User: What surface of the target, RNA polymerase sigma factor sigM from Bacillota, does this 68-residue minibinder cover?

Target sequence: MEDLSSIYQSSADEVKRFLICLTSNVDLAEELTQETFYQAVKSIHRYNGECKISVWLCQIAKHTYYNYLKKEKNNHNASVENMMQMGLDIPSNKELPDVTVIKRSTLISIHKEIHRLQEPYRGIFLLRVSLQLSFKEIGEIFDKSENWARVTYYRAKLKLSERIDPHEL

Starting binder: LIERLTRLLLGFREAAIRYRARKIEAARHDPRLSRREQQREIDRLRRRHAAVMEPLEELLEGLAREAQ

Modelled complex:
Amino acid sequence: MEDLSSIYQSSADEVKRFLICLTSNVDLAEELTQETFYQAVKSIHRYNGECKISVWLCQIAKHTYYNYLKKEKNNHNASVENMMQMGLDIPSNKELPDVTVIKRSTLISIHKEIHRLQEPYRGIFLLRVSLQLSFKEIGEIFDKSENWARVTYYRAKLKLSERIDPHEL
Amino acid sequence: LIERLTRLLLGFREAAIRYRARKIEAARHDPRLSRREQQREIDRLRRRHAAVMEPLEELLEGLAREAQ
Repeated sequence: MEDLSSIYQSSADEVKRFLICLTSNVDLAEELTQETFYQAVKSIHRYNGECKISVWLCQIAKHTYYNYLKKEKNNHNASVENMMQMGLDIPSNKELPDVTVIKRSTLISIHKEIHRLQEPYRGIFLLRVSLQLSFKEIGEIFDKSENWARVTYYRAKLKLSERIDPHEL
Repeated sequence: LIERLTRLLLGFREAAIRYRARKIEAARHDPRLSRREQQREIDRLRRRHAAVMEPLEELLEGLAREAQ
């Protein structure tokens, strides 16, 4: 009944949204999506249906992303250090107007503090807030319990609140 | 399960072909790369594509036999 490209596209879109959430970079997310499916082909014999295929694909996507981060850390030490120090300078959207500046600068500050969180706190916070994944789903993706995901999210919130004005959280 | 996996992988095959073609075209026209760097990237993309497609085609053939 379902079209062949519809089944792939639905799964690929979920994986891509998951990776956009983690990377904040659409082009990188597309590249990592292809890598995810490549790794899925190599590991398909290990998938036995015990979880939804989208969850299984997101497990692979998480590993693909963390491997990417590990390679980037090794290959771009000075660049990563620069980006962390210049992490406040997200895009070159240097133009925008006056009246809404305060709102945007506050949101930019919060966004920067979120991206300074260590993994897995940063990833779990974004998955919960941006994709509204359940703690059960997050636990499954990280090969951990639902309670672990809940506690880890709570700790991510505390770490974030320590860096941002308490009145904002 | 087998039918859904087969449909997923057939879709991925089509997408991988389009993705490779797009990446090769982008590399061929990337002004940040020298011609030598462009060719190295194209060669890398072709090797990676072949490495993905061979096991994918074998898997699809196996799944088709299981469906009969």

Reply: It covers a mostly helical surface, where a hydrophobic stretch including target I7, Y8, F37, Y38, V41, I44 and I53 adjoins the polar E30, Q34 and E35. Two binder helices lie against it. All structures and binding outcomes here come from computation, and none from measurement. Each trial edits the parent, meaning the best binder so far.

User: Binder R48 forms a salt bridge with target E35 and rests against Y38. Is R48Q neutral for binding?

Reply: No, it is predicted to be detrimental, so the parent stays. The variant has no reliable pose, leaving its contacts unknown. Glutamine is uncharged, so loss of the salt bridge is a plausible cause.

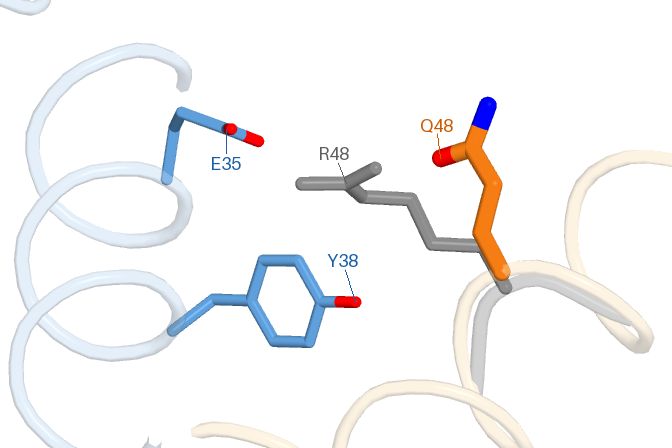
R48Q is laid onto the parent's pose, with the old side chain gray, the new one orange, and target E35 and Y38 blue. Only one of the repeated predictions is pictured each time, with dashes for its possible hydrogen bonds; only those that persist from model to model count as bonds in the text.

User: L5M+L56I changes the leucines touching target I44 and V41, respectively. True or false: variant and parent bind about equally.

Reply: False; the variant is predicted to bind worse. Its placement is uncertain. Flexible methionine and isoleucine, which branches next to the backbone, may fit less well than leucine despite being hydrophobic, but either edit could be responsible.

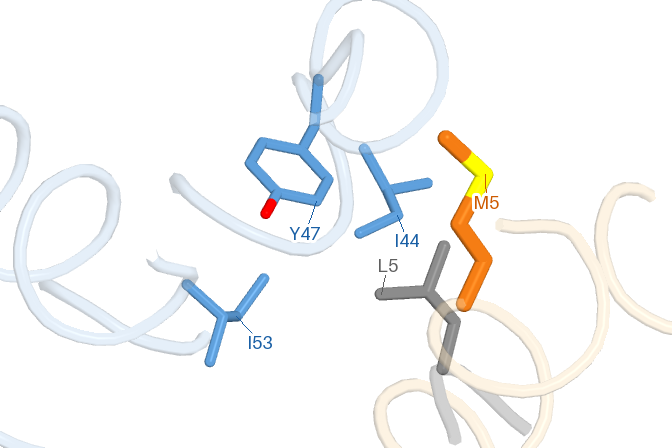
L5M is shown with target I44, Y47 and I53.

User: R48K+V52L alters two residues that meet target Y38, with the arginine also pairing with target E35. Would you keep it or drop it?

Reply: Drop it; predicted binding suffers. No dependable pose emerges. Lysine keeps the charge but lacks arginine's flat end group, and the larger leucine might crowd target Y38. This trial cannot separate those possibilities.

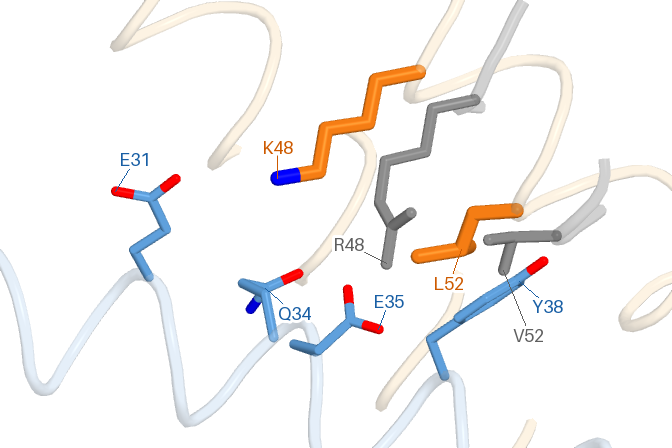
R48K+V52L appears beside target E31, Q34, E35 and Y38.

User: Binder L8 nestles among target I7, Y8, F37 and I53, while binder Y19 lies against target E30 and Q34. True or false: L8F+Y19R would outperform the parent.

Reply: False, it is expected to underperform. The new contacts are unresolved. Phenylalanine could overfill the hydrophobic site, or arginine could be a poor substitute for the tyrosine ring, even with an acid nearby.

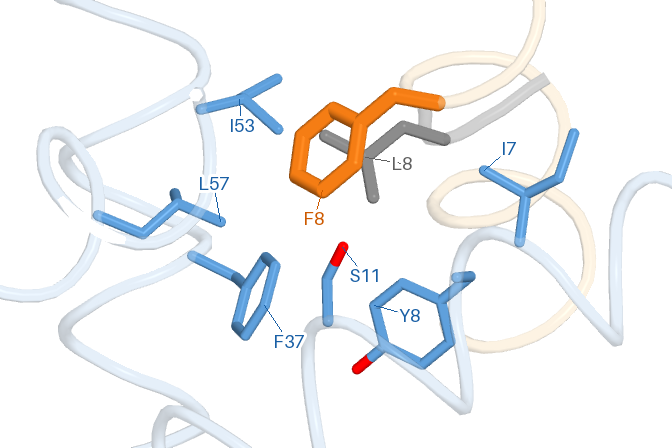
L8F is drawn among target I7, Y8, F37 and I53.

User: L8V puts a smaller residue in that same cluster. Where does it stand relative to the parent?

Reply: Behind it in predicted binding. The variant cannot be placed with confidence, but valine probably falls short of target side chains that leucine reaches. It is also less favorable in a helix.

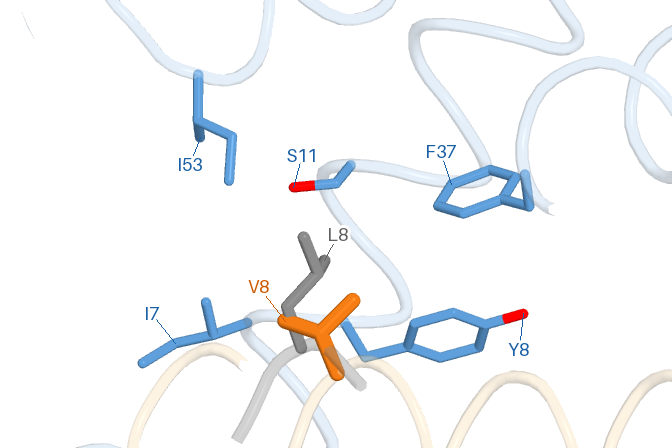
L8V is shown with target I7, Y8, F37 and I53.

User: Binder R7 contacts target L4 and I7, and binder L56 contacts target V41. Would R7P+L56G make it bind any differently?

Reply: Yes, more weakly, by prediction. There is no trustworthy pose to inspect. Both edits could destabilize helices, since proline lacks a backbone hydrogen-bond donor and glycine adds flexibility. Glycine also removes the side chain that meets target V41.

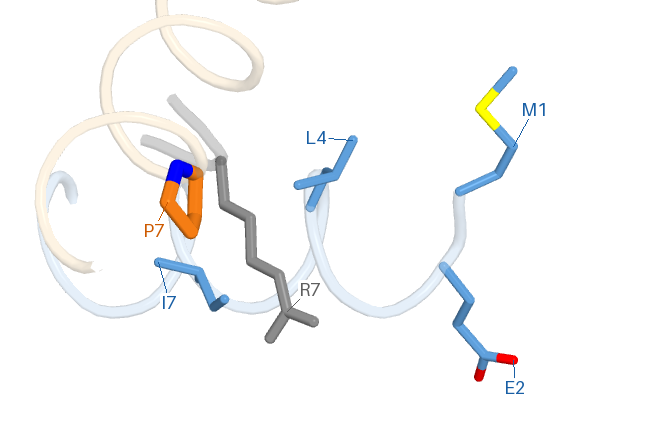
R7P appears with target M1, E2, L4 and I7.

User: Binder R4 only grazes target E2 and I7. Is R4M a neutral change?

Reply: No, it is predicted to be beneficial, and the R4M variant becomes the parent. Methionine settles against target I53. A flexible, nonpolar side chain probably suits the edge of this hydrophobic patch better than a charge with no firm partner.

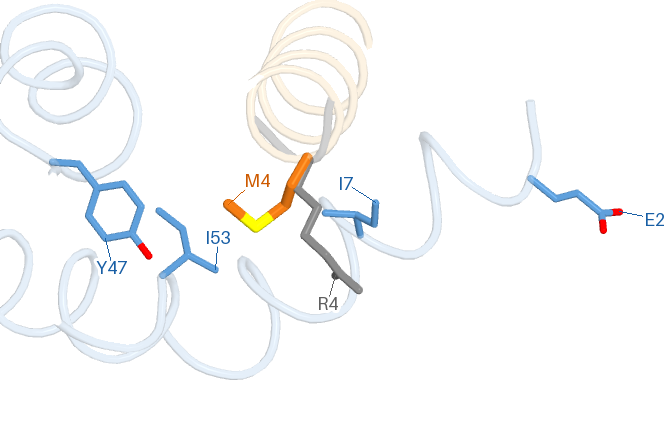
R4M is drawn near target E2, I7, Y47 and I53.

User: L8F, now alone, replaces the leucine surrounded by target I7, Y8, F37 and I53. Is it true that variant and parent bind about equally?

Reply: No; modelled binding is far worse. The pose is unreliable, but this time the loss belongs to a single edit. Since valine also loses here, the site seems to require something close to leucine's size and shape.

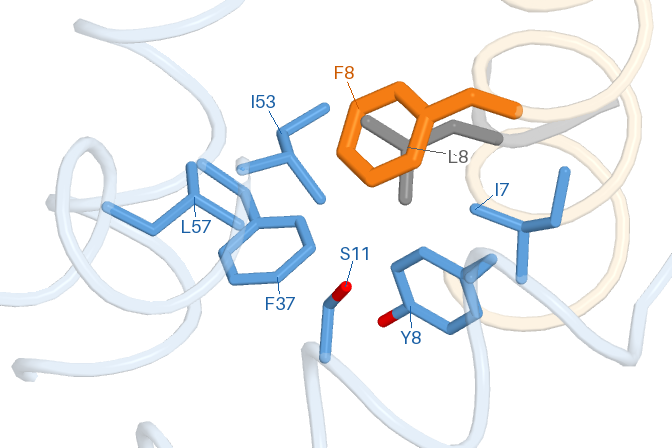
L8F is shown amid target I7, Y8, F37, I53 and L57.

User: Binder F12 sits against target Y8, F37, Y38 and V41. True or false: F12L would beat the parent.

Reply: False, it falls far short in the predictions. Where the leucine would sit is unclear. A broad ring likely fills the space among these aromatic residues in a way that a smaller aliphatic side chain cannot.

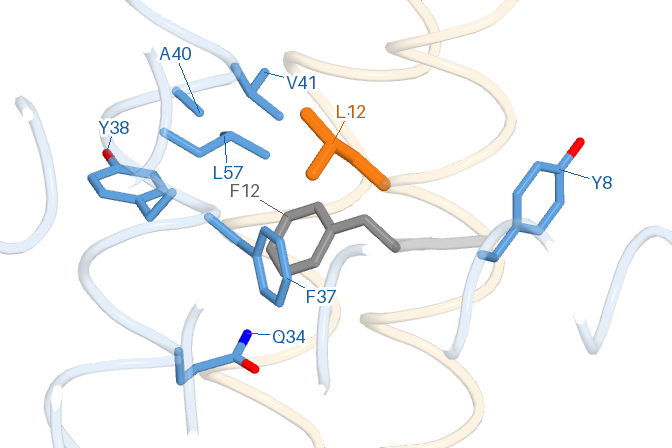
F12L appears among target Y8, F37, Y38 and V41.

User: Binder A15 leans on target Y8. Where does A15D stand against the parent?

Reply: Far ahead in predicted binding, so A15D joins R4M in the parent. Aspartate keeps the contact with target Y8 and adds hydrogen bonds to both Y8 and Q34. Its carboxylate can accept these from a tyrosine hydroxyl and a glutamine amide, which likely explains its advantage over alanine's methyl group.

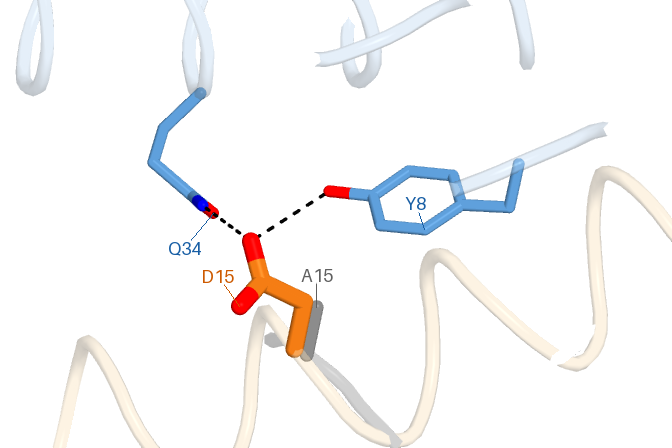
A15D is shown with target Y8 and Q34.

User: D15N+L56I changes that hydrogen-bonding aspartate and the leucine on target V41. Would binding differ?

Reply: Yes, it is computed to be much weaker. No convincing pose is available. Asparagine loses the charge and swaps an acceptor oxygen for a donor group, which may upset the bonds to target Y8 and Q34. However, L56I also appears in an earlier losing pair, so D15N cannot be singled out.

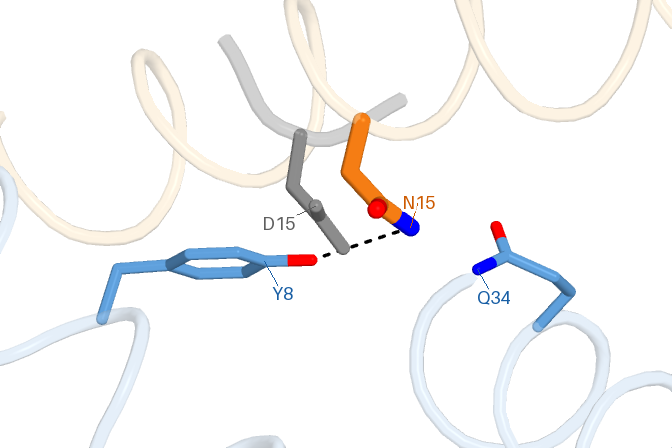
D15N is drawn beside target Y8 and Q34.

User: L56V changes only that leucine on target V41. Is it neutral?

Reply: No, it is predicted to be highly detrimental. Valine still touches target V41, so the contacts alone do not explain the loss. Valine, isoleucine and glycine all favor helices less than leucine does, and all appear here in losing variants, so this position may also support the binder's second helix.

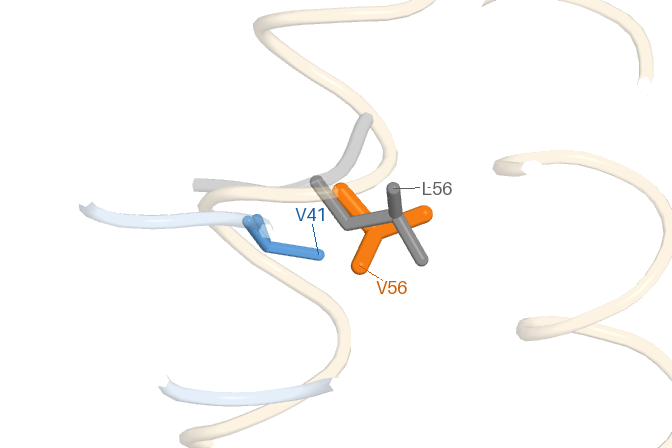
L56V appears next to target V41.

User: In this parent, binder L5 meets target I44 and Y47, while binder R48 engages target E35 and Y38. True or false: L5N+R48K binds about as well as the parent.

Reply: False; its predicted binding is far worse. Asparagine retains target I44 but loses Y47, and lysine keeps the salt bridge to target E35 but loses Y38. Binder L9 gains contact with target V41. Losing the packing against both tyrosines probably outweighs that gain, though each edit's share is unknown.

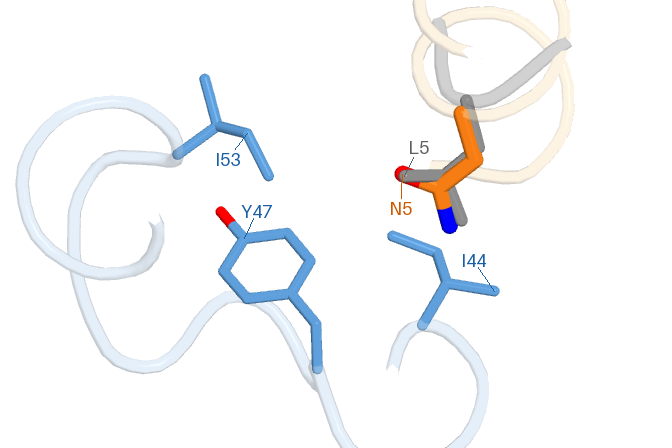
L5N is shown with target I44, Y47 and I53.

User: Binder P55 just brushes target V41, and binder L59 rests on target V41 and I44. Would you keep or drop P55A+L59A?

Reply: Keep it; predicted binding improves, and both edits enter the parent. Binder A55 meets target Y38, A59 retains only faint contact with target V41 and I44, and binder L9 now reaches target I44. Removing a proline may regularize the second helix enough to offset the lost leucine packing, but neither edit is tested alone.

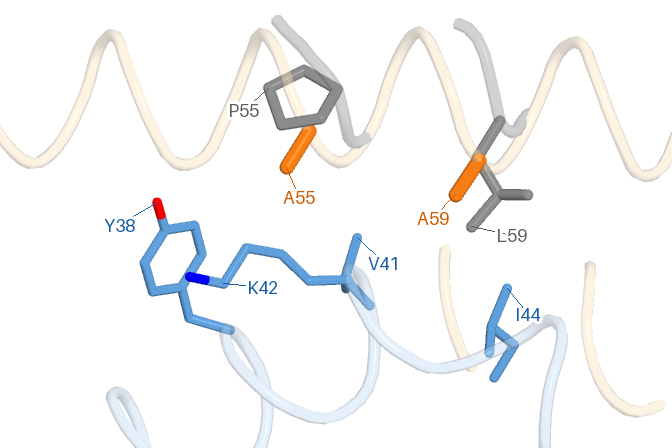
P55A+L59A is drawn with target Y38, V41, K42 and I44.

User: Binder A16 makes only glancing contact with target Q34. True or false: A16S would outperform the parent.

Reply: False, they are predicted to roughly tie, so the parent stays. Serine likewise hardly reaches target Q34, suggesting that its hydroxyl finds no useful partner. Binder R7 picks up contact with target L4, without evident benefit.

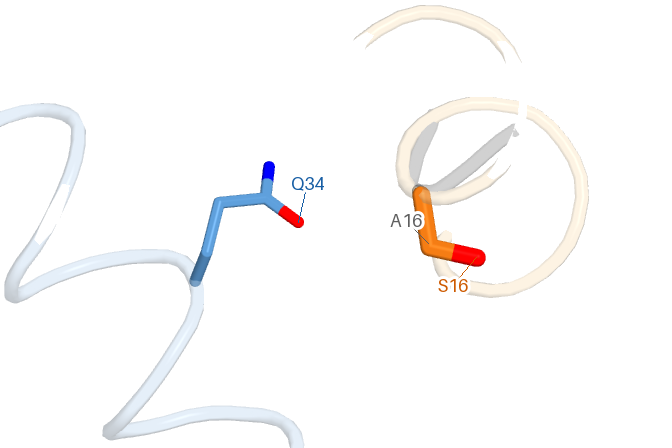
A16S appears near target Q34.

User: Binder L33, in the loop, and E57, in the second helix, have no consistent contact with the target. Where does L33A+E57R stand?

Reply: About level with the parent in computed binding, so it is not carried forward. Neither new residue engages the target steadily, which probably explains why even a charge reversal is tolerated in this pair.

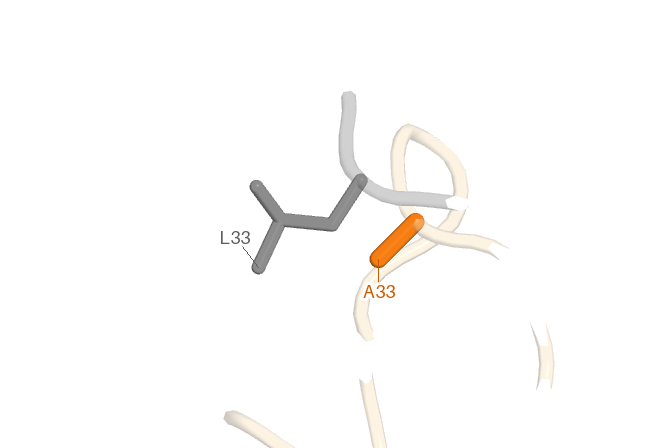
L33A is shown with no target residue close enough to draw.

User: Which design is best overall?

Reply: The one carrying R4M+A15D+P55A+L59A. It is predicted to bind far better than the start, and its interface is modelled with confidence.

Its sequence: LIEMLTRLLLGFREDAIRYRARKIEAARHDPRLSRREQQREIDRLRRRHAAVMEALEEALEGLAREAQ

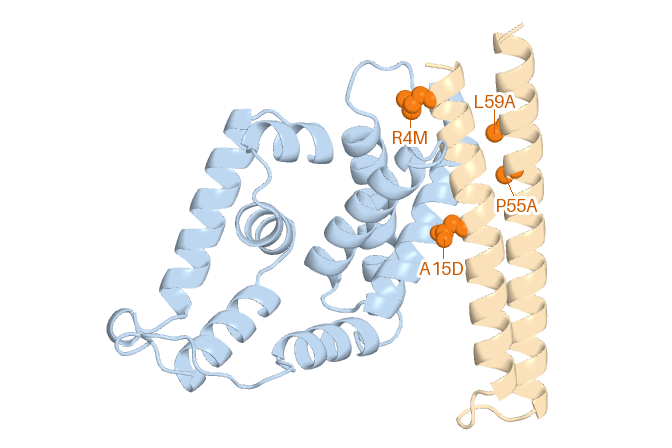
The whole complex shows the target in pale blue and the binder in pale orange, with side chains that differ from the start as orange spheres.

User: What does this target want from a binder?

Reply: The predictions favor a closely fitted hydrophobic center, with leucine at binder position 8 against target I7, Y8, F37 and I53, and phenylalanine at 12 among target Y8, F37, Y38 and V41. Nonpolar residues extend it: binder L5 and L9 cover target I44, binder L56 covers target V41, and binder M4 lies on target I7 in the final model.

On the polar side, they favor aspartate at 15 for hydrogen bonds to target Y8 and Q34, and arginine at 48 to engage both target E35 and Y38. Binder Y19 and R22 meet target E30, though neither is tested by itself. Alanines at 55 and 59 are favored as a pair.

They argue against resizing binder L8, shrinking F12 or L56, and removing the charge of R48. Proline or glycine within the helices also looks unfavorable, although that evidence comes only from paired edits.